The starting design is an antibody Fv, with heavy (HC) and light (LC) variable domains, set against a LigB-like protein from Leptospira interrogans, possibly a single domain of it.

Target: MPAALVSISVSPTNSTVAKGLQENFKATGIFTDNSNSDITDQVTWDSSNTDILSISNASDSHGLASTLNQGNVKVTASIGGIQGSTDFKVTQALEHHHHHH

Starting design: VH: EVKLVESGGGLVQPGGSLKLSCATSGFTISRYDMYWVRQNSEKRLEWVAFINGLDGKTFYADIVKGRFTISRDNAKNTLYLQMSRLKSEDTAMYYCTRGVYYLNSEGRLKPVLSDWGQGTLVTVSA VL: DIQMTQTTSSLSASLGDRVTISCRASQDISYDLNWYQQKPDGTVKLLIFYADNLNSGVPSRFSGSGSGTDYSLTISNLEQEDIATYFCQQNYKDPITFGGGTKLEIL

Modelled complex:
């Protein structure tokens, strides 16, 4: 029995990614019966500053974000009047550095 | 409790104007697509307009484009329909309805008109 | 636009009967069909959404079925309060459109 969409959860939350890398955001719909469903390809994705982060609404890449400049943005997924969001940070581009994996 | 109450209907001459209101309670109006649907004297139901909950973008049936304006006041939880250049064909009971998103059988979200007001009557006659 | 047709405009039945109201779409609407009840005083309620899902608070004697272009609403064990006009509506494709309605009278 289907239930009504109540809220949207965006993941990953409060993420930090170096300039030049990508992030795949996921939108999870939360319904009146407490069920969840992946609705990533049905929401509208928005970035509060597209100079910092662009995010795709294209049919084969919903929620794929490209980091363009250092800074902070809010990423929002929405349908109808229901939305979810997260803060997101772009840091300086990675350079060759030594670190253990 | 979800409640929608339309008002502002009445008798008007062709070419006239009316503004309908839909007072809502029990939900936050900006979280939903809100609709006007009308029923004519032949009892046909017809979509008139809707306003997107998030961005406030508006959409109209072809037969009312340029004459009707849907709007809302989020602080008052109220939906409006401004009607201008009214014609006899606009005579109808006007309902406001709330679109609620459900997944369909193919896993896509579609708005369903789950809550209706009682309607307000608009009569356009010379 | 998708045309919705309810060929039976009026239907009479007795208390306790089982009645079926038909709705046809001009193209496949893939179960994106809703049913509404309009009481004689003009109040409208959603009964069924997505062809066969009962809305909250709707009695189980109401059921929906169908696929493709052909859909039905069935009322079992008809009661006095079921005197109403029943409308189908598609939300497969904008603009949303409604059938012409089937008025149910109880003998």
């Amino acid at each position: 029995m289907p239930a009504a969409l109540v809220s949207i959860s965006v993941s990953p939350t409060n993420s930090t990614v170096a300039k030049g890398l990508q992030e795949n955001f996921k939108a999870t719909g939360i319904f009146t019966d407490n069920s969840n469903s992946d609705i990533t390809d049905q929401v509208t994705w928005d970035s509060s500053n597209t100079d910092i982060l662009s995010i795709s609404n294209a049919s084969d890449s919903h929620g794929l974000a490209s980091t363009l400049n250092q800074g902070n943005v809010k990423v929002t997924a929405s349908i109808g009047g229901i939305q979810g969001s997260t803060d997101f940070k772009v840091t300086q581009a990675l350079e060759h550095h030594h670190h253990h994996h | 409790e979800v409640k929608l109450v339309e008002s502002g209907g009445g008798l008007v001459q062709p070419g006239g104007s009316l503004k309908l209101s839909c007072a809502t309670s029990g939900f936050t109006i900006s979280r939903y697509d809100m609709y006007w649907v009308r029923q004519n004297s032949e009892k046909r139901l017809e979509w008139v307009a809707f306003i997107n909950g998030l961005d406030g973008k508006t959409f109209y049936a072809d037969i009312v484009k340029g004459r009707f304006t849907i709007s809302r006041d989020n602080a008052k939880n109220t939906l409006y329909l401004q009607m201008s250049r009214l014609k006899s064909e606009d005579t109808a009971m006007y309902y406001c309805t709330r679109g609620v998103y459900y997944l369909n059988s193919e896993g896509r979200l579609k708005p369903v008109l789950s809550d209706w007001g009682q309607g307000t009557l608009v009569t356009v006659s010379a | 636009d998708i045309q919705m047709t309810q060929t039976t405009s009026s239907l009479s039945a007795s208390l306790g009967d089982r009645v079926t109201i038909s709705c046809r779409a001009s193209q496949d609407i893939s179960y994106d069909l809703n049913w509404y009840q309009q009481k004689p005083d003009g109040t409208v309620k959603l009964l069924i959404f997505y062809a066969d899902n009962l809305n909250s608070g709707v009695p189980s004697r109401f059921s929906g079925s169908g696929s493709g272009t052909d859909y039905s609403l069935t009322i079992s064990n008809l009661e006095q309060e079921d005197i109403a006009t029943y409308f189908c509506q598609q939300n497969y494709k904008d603009p949303i459109t409604f059938g012409g309605g089937t008025k149910l009278e109880i003998l």

Numbering is sequential along each chain, and residues without HC or LC are the target's. The antibody's CDR-H3 loop lies across Ala3 to Leu5, Phe31, Ile39, Gln42, Ile79 and Gly80. CDR-H1 and CDR-H2 meet the turn at Gly80 and Gly81, while the LC rests on Pro2. All structures and binding effects here are computed, not measured. The reference is the best design so far, initially this one.

Is binding preserved with HC glycine 53 to lysine and LC phenylalanine 49 to tryptophan? HC Gly53, in CDR-H2, grazes Gly80 and Gly81; framework residue LC Phe49 rests on Pro2.

Prediction: No, it is greatly reduced. No reliable pose emerges. Both side chains grow, so crowding at either site could be responsible.

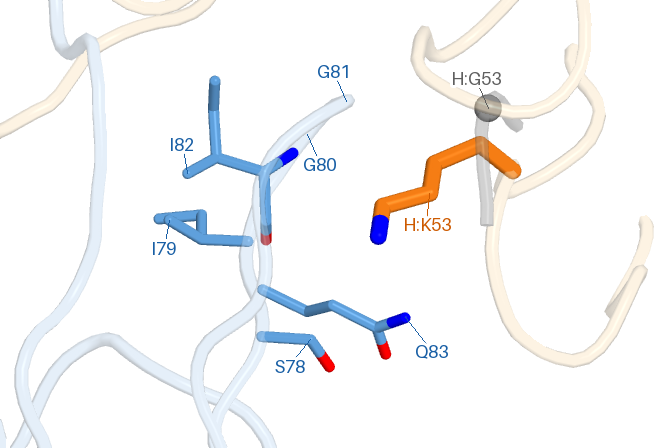
HC glycine 53 to lysine beside Ser78 to Gln83, with the old side chain gray, the new orange and the target blue. These views use one predicted model apiece and draw its polar contacts as dashes; some don't hold up in repeat predictions, and the text doesn't count them.

Judge HC tyrosine 101 to aspartate, HC glycine 107 to proline and LC phenylalanine 49 to leucine: does binding drop? In CDR-H3, HC Tyr101 pairs backbones with Leu5 and covers Ile79 and Gly80, while the HC Gly107 backbone hydrogen-bonds to Gln42. LC Phe49 meets Pro2.

Prediction: Yes, steeply. The placement becomes uncertain. Aspartate probably suits the nonpolar patch poorly, and proline may distort the loop.

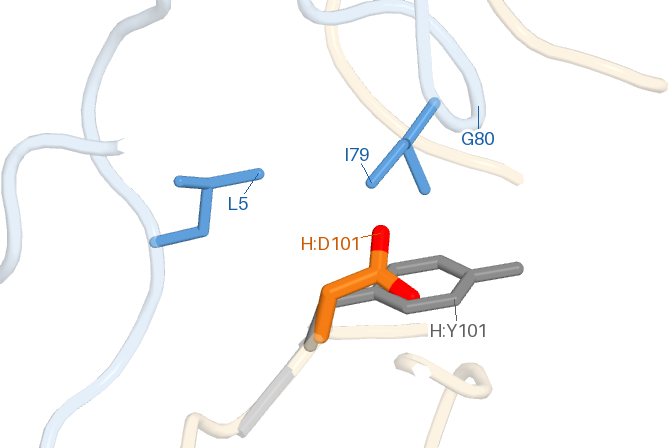
HC tyrosine 101 to aspartate near Leu5, Ile79 and Gly80.

Tell me if HC valine 100 to glycine, tyrosine 101 to serine and leucine 109 to glutamate compromise binding. HC Val100 brushes Ala4, and HC Tyr101 covers Ile79. HC Leu109 nestles among Leu5, Phe31, Ile39 and Ile79, its backbone hydrogen-bonded to Gln42.

Prediction: Yes, severely. No dependable complex forms. Burying glutamate's charge among hydrocarbons is likely costly, as is losing the aromatic ring.

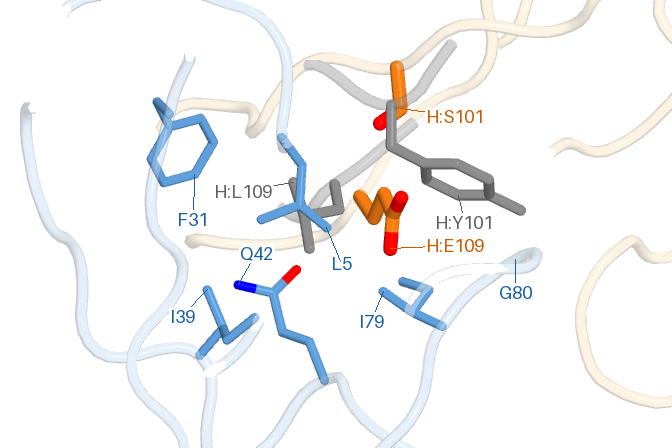
HC tyrosine 101 to serine and leucine 109 to glutamate, overlaid on the reference pose near Leu5, Phe31 and Ile79.

Does binding survive HC serine 30 to leucine, leucine 54 to phenylalanine, tyrosine 101 to threonine and leucine 109 to asparagine? HC Ser30, in CDR-H1, skims Gly81. HC Leu54 leans on Ser78 and Gln83 and pairs backbones with Gly80. The other two cover the nonpolar patch.

Prediction: No, it is sharply reduced. The pose is unresolved. Reduced hydrophobic coverage is a plausible cause, though the four substitutions cannot be separated.

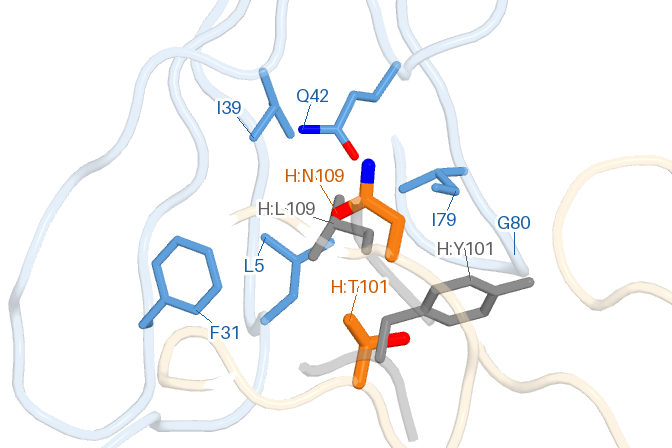
HC tyrosine 101 to threonine and leucine 109 to asparagine, overlaid on the reference pose near Leu5, Ile39 and Ile79.

Judge HC asparagine 52 to glycine, HC leucine 54 to glycine and LC serine 56 to methionine: does binding fall? HC Asn52 grazes Gly80, HC Leu54 holds Ser78, Gly80 and Gln83, and LC Ser56, in CDR-L2, has no stable partner.

Prediction: No, it climbs, and this variant becomes the reference. LC Met56 now lies against Met1. HC Gly52 makes no lasting contact, HC Gly54 only brushes Gly81, and HC Arg31 loses its backbone hydrogen bond with Gly81. The new nonpolar contact, or a less bulky CDR-H2, may outweigh those losses.

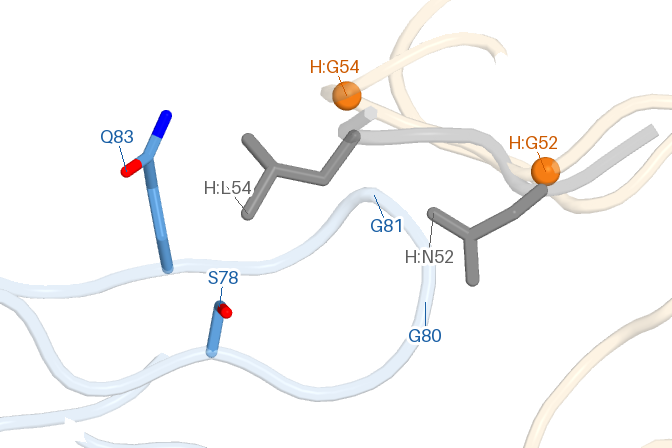
HC leucine 54 to glycine and asparagine 52 to glycine near Ser78, Gly80, Gly81 and Gln83.

Tell me whether binding suffers from HC serine 30 to threonine, tyrosine 32 to phenylalanine and glycine 53 to glutamate, plus LC asparagine 53 to histidine. The HC residues all lightly touch Gly81; LC Asn53 sits against Pro2.

Prediction: Yes, badly. No convincing pose remains. Like lysine earlier, glutamate at HC 53 may be too long and charged to fit beside the turn.

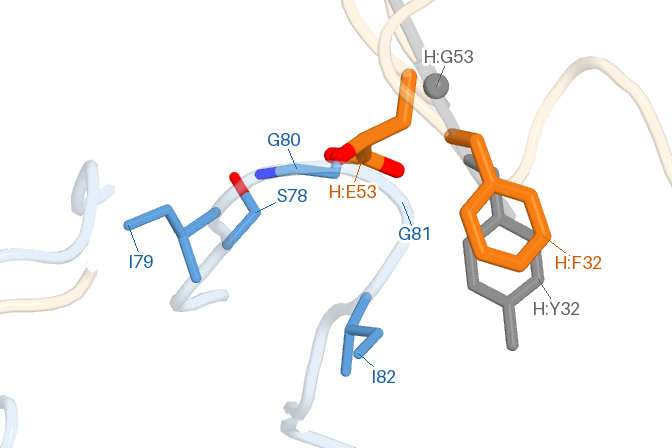
HC glycine 53 to glutamate and tyrosine 32 to phenylalanine near Ser78 to Ile82.

Is binding retained with HC arginine 31 to asparagine and tyrosine 101 to alanine? HC Arg31 skims Val6, Gly81 and Ile82; HC Tyr101 covers Leu5, Ile79 and Gly80.

Prediction: No, it is much weaker. The antibody has no trustworthy placement. Alanine could still pair backbones with Leu5, which suggests the ring itself matters.

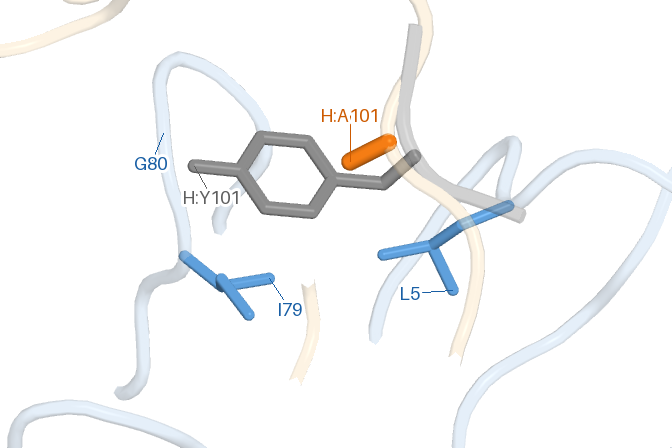
HC tyrosine 101 to alanine, overlaid on the reference pose by Leu5, Ile79 and Gly80.

Judge HC serine 30 to aspartate, glycine 54 to arginine and arginine 108 to lysine: does binding drop? The first two graze Gly81, and HC Arg108 grazes Gln42.

Prediction: Yes, it drops. HC Asp30 and HC Lys108 keep those light contacts, and HC Arg54 reaches Gln83. An added contact is no guarantee of improvement, and the contacts leave this decline unexplained.

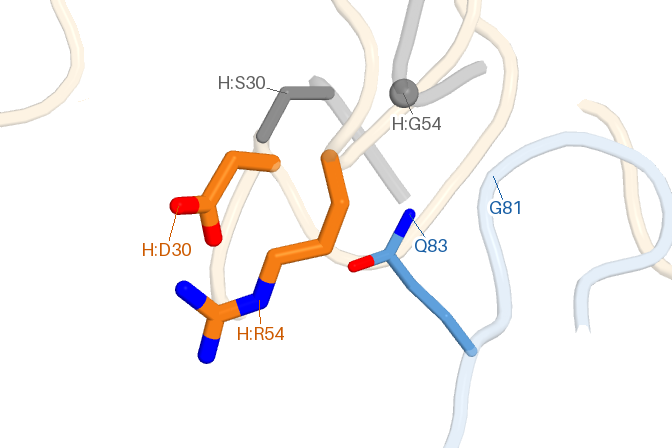
HC glycine 54 to arginine and serine 30 to aspartate near Gly81 and Gln83.

Tell me if HC arginine 31 to glutamine, HC glycine 107 to tyrosine and LC asparagine 53 to tyrosine compromise binding. HC Arg31 brushes Val6, Gly81 and Ile82, HC Gly107 bonds to Gln42, and LC Asn53 meets Pro2.

Prediction: Yes, binding is compromised. HC Tyr107 keeps the backbone hydrogen bond but adds no packing. HC Gln31 loses Gly81 and LC Tyr53 leaves Pro2, so thinner contact around the rim may be the cost.

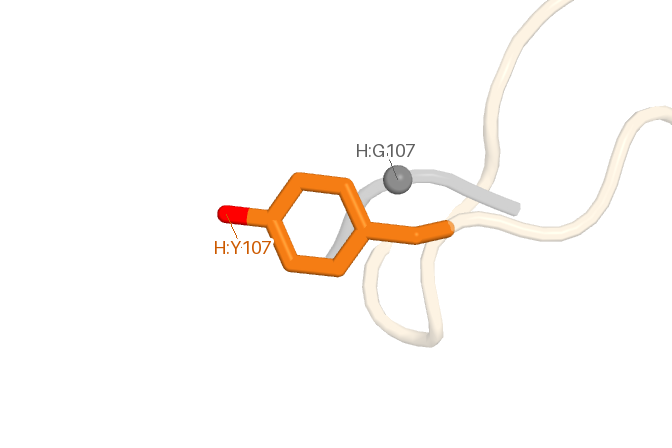
HC glycine 107 to tyrosine, with no target residue close enough to draw.

Is binding preserved with HC tyrosine 32 to phenylalanine, HC leucine 109 to serine and LC leucine 54 to arginine? HC Tyr32 skims Gly81, HC Leu109 fills the hydrophobic cluster, and LC Leu54 has no steady partner.

Prediction: No, it falls a long way. No reliable pose is found. Small, polar serine probably leaves the cluster unfilled.

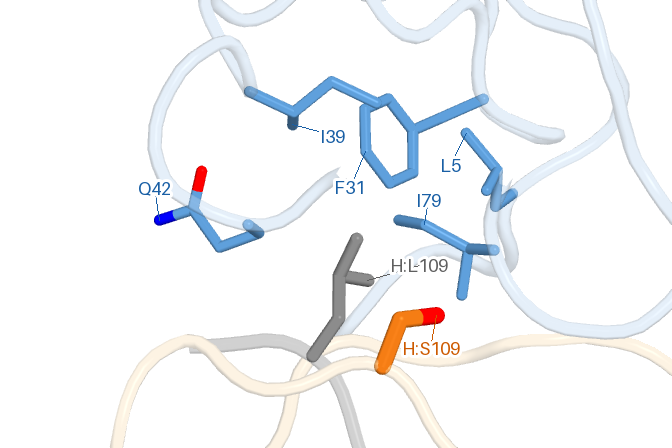
HC leucine 109 to serine among Leu5, Phe31, Ile39, Gln42 and Ile79.

Judge HC tyrosine 32 to valine and tyrosine 101 to serine: does binding decline? The former grazes Gly81; the latter spans Leu5, Ile79 and Gly80.

Prediction: Yes, heavily. The pose is again uncertain. Aspartate, serine, threonine and alanine at HC 101 all accompany large losses, pointing to the missing ring, although none is tested alone.

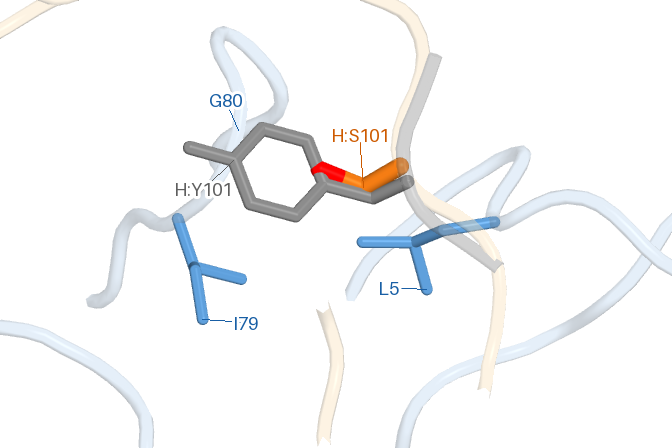
HC tyrosine 101 to serine near Leu5, Ile79 and Gly80.

Tell me if HC glycine 53 to alanine and proline 111 to alanine weaken binding. HC Gly53 brushes Gly80 and Gly81; HC Pro111, in CDR-H3, has no lasting target contact.

Prediction: They don't; they strengthen it, and the reference takes on both. HC Ala53 fits against Gly81 and Ile82, while HC Ala111 stays clear. A methyl group may fill a space too tight for lysine or glutamate, though altered CDR-H3 flexibility could also contribute.

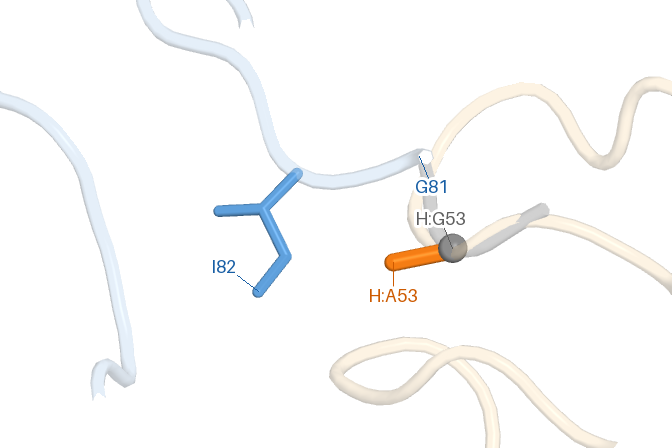
HC glycine 53 to alanine by Gly81 and Ile82, with the previous binder overlaid on the new pose.

Is binding maintained with HC tyrosine 32 to histidine, glycine 99 to alanine and valine 112 to isoleucine, plus LC serine 30 to glycine? HC Tyr32 now lightly touches Leu5 and Thr32. The others, in CDR-H3 and CDR-L1, make no stable target contact.

Prediction: Maintained and improved, so this variant becomes the reference. None of the new residues holds the target, but HC Phe50 settles onto Gly80 and HC Ala53 stops packing against Ile82. The benefit is probably indirect, through loop shape.

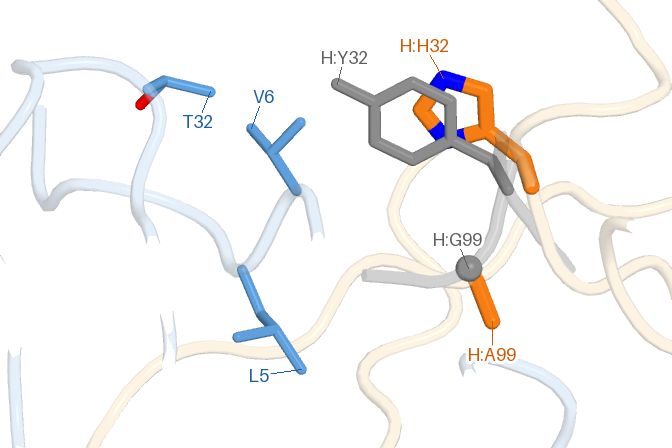
HC tyrosine 32 to histidine and glycine 99 to alanine near Leu5, Val6 and Thr32.

Judge HC glycine 52 to asparagine, aspartate 55 to glycine and leucine 109 to asparagine: does binding drop? HC Gly52 skims Gly81, HC Asp55 skims Gln83, and HC Leu109 occupies its cluster.

Prediction: Yes, drastically. No credible pose results. The starting design accommodates HC Asn52, so suspicion falls more on the polar amide at HC 109.

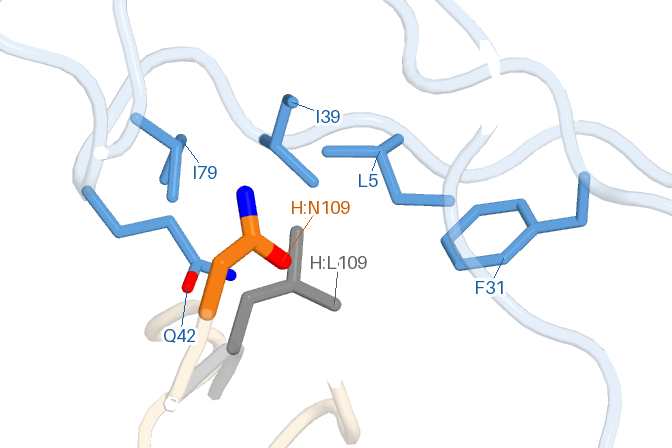
HC leucine 109 to asparagine, overlaid on the reference pose among Leu5, Phe31, Ile39 and Ile79.

Tell me if HC tyrosine 102 to arginine and leucine 109 to phenylalanine compromise binding. HC Tyr102 lies along Pro2, Ala3 and Ala4; HC Leu109 contacts Leu5, Phe31, Ile39 and Ile79.

Prediction: Yes, profoundly. The complex cannot be placed with confidence. Phenylalanine is hydrophobic but may be the wrong shape, or arginine may be a poor cover for the nonpolar N-terminus.

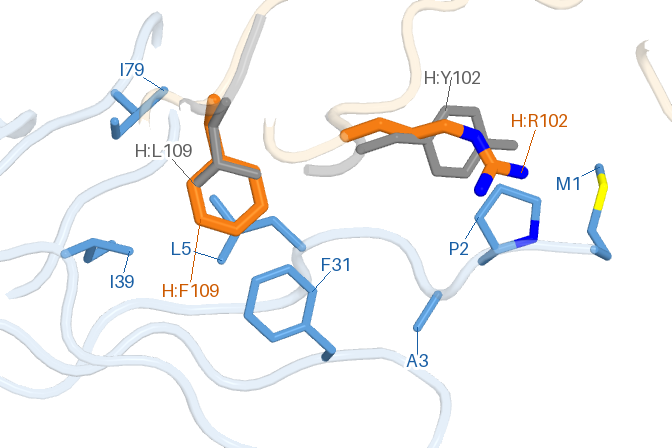
HC leucine 109 to phenylalanine and tyrosine 102 to arginine, overlaid on the reference pose near Pro2, Leu5 and Phe31.

The best design overall is the reference that introduces HC His32. It carries the substitutions of all three improved variants, has a confidently modelled interface, and is predicted to bind far better than the start.

Final design: VH: EVKLVESGGGLVQPGGSLKLSCATSGFTISRHDMYWVRQNSEKRLEWVAFIGAGDGKTFYADIVKGRFTISRDNAKNTLYLQMSRLKSEDTAMYYCTRAVYYLNSEGRLKAILSDWGQGTLVTVSA VL: DIQMTQTTSSLSASLGDRVTISCRASQDIGYDLNWYQQKPDGTVKLLIFYADNLNMGVPSRFSGSGSGTDYSLTISNLEQEDIATYFCQQNYKDPITFGGGTKLEIL

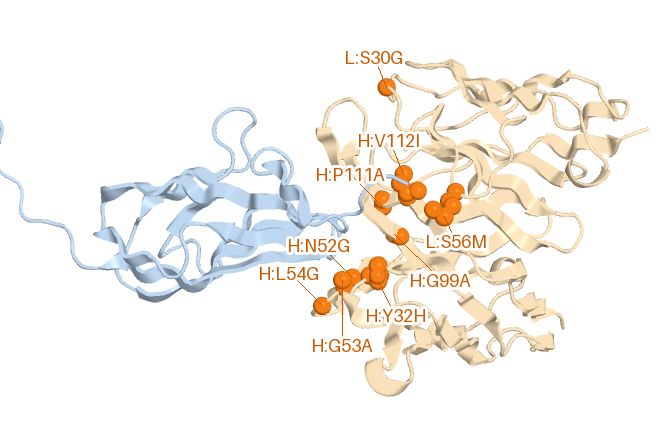
The final complex, target pale blue and binder pale orange, with side chains that differ from the start as orange spheres.

What does this target want? The predictions favor a hydrophobic CDR-H3: leucine at HC 109 among Leu5, Phe31, Ile39 and Ile79, tyrosine at HC 101 over Leu5, Ile79 and Ile82, tyrosine at HC 102 along Pro2 to Ala4, and leucine at HC 103 on Phe31. Backbone hydrogen bonds from HC 101 to Leu5, and from HC 107 and 109 to Gln42, align the loop, with HC Arg108 resting on Gln42.

At the glycine turn they favor small residues at HC 52 to 54, with HC Phe50 on Gly80 and HC Asp33 hydrogen-bonded to the Gly81 backbone. At the N-terminus they favor nonpolar partners, LC Phe49 for Pro2 and LC Met56 for Met1. They argue against shrinking HC Tyr101, replacing HC Leu109 with polar or bulkier residues, and putting long, charged side chains at HC 53 or 54. Because the substitutions always come in groups, these preferences are inferences from recurring patterns.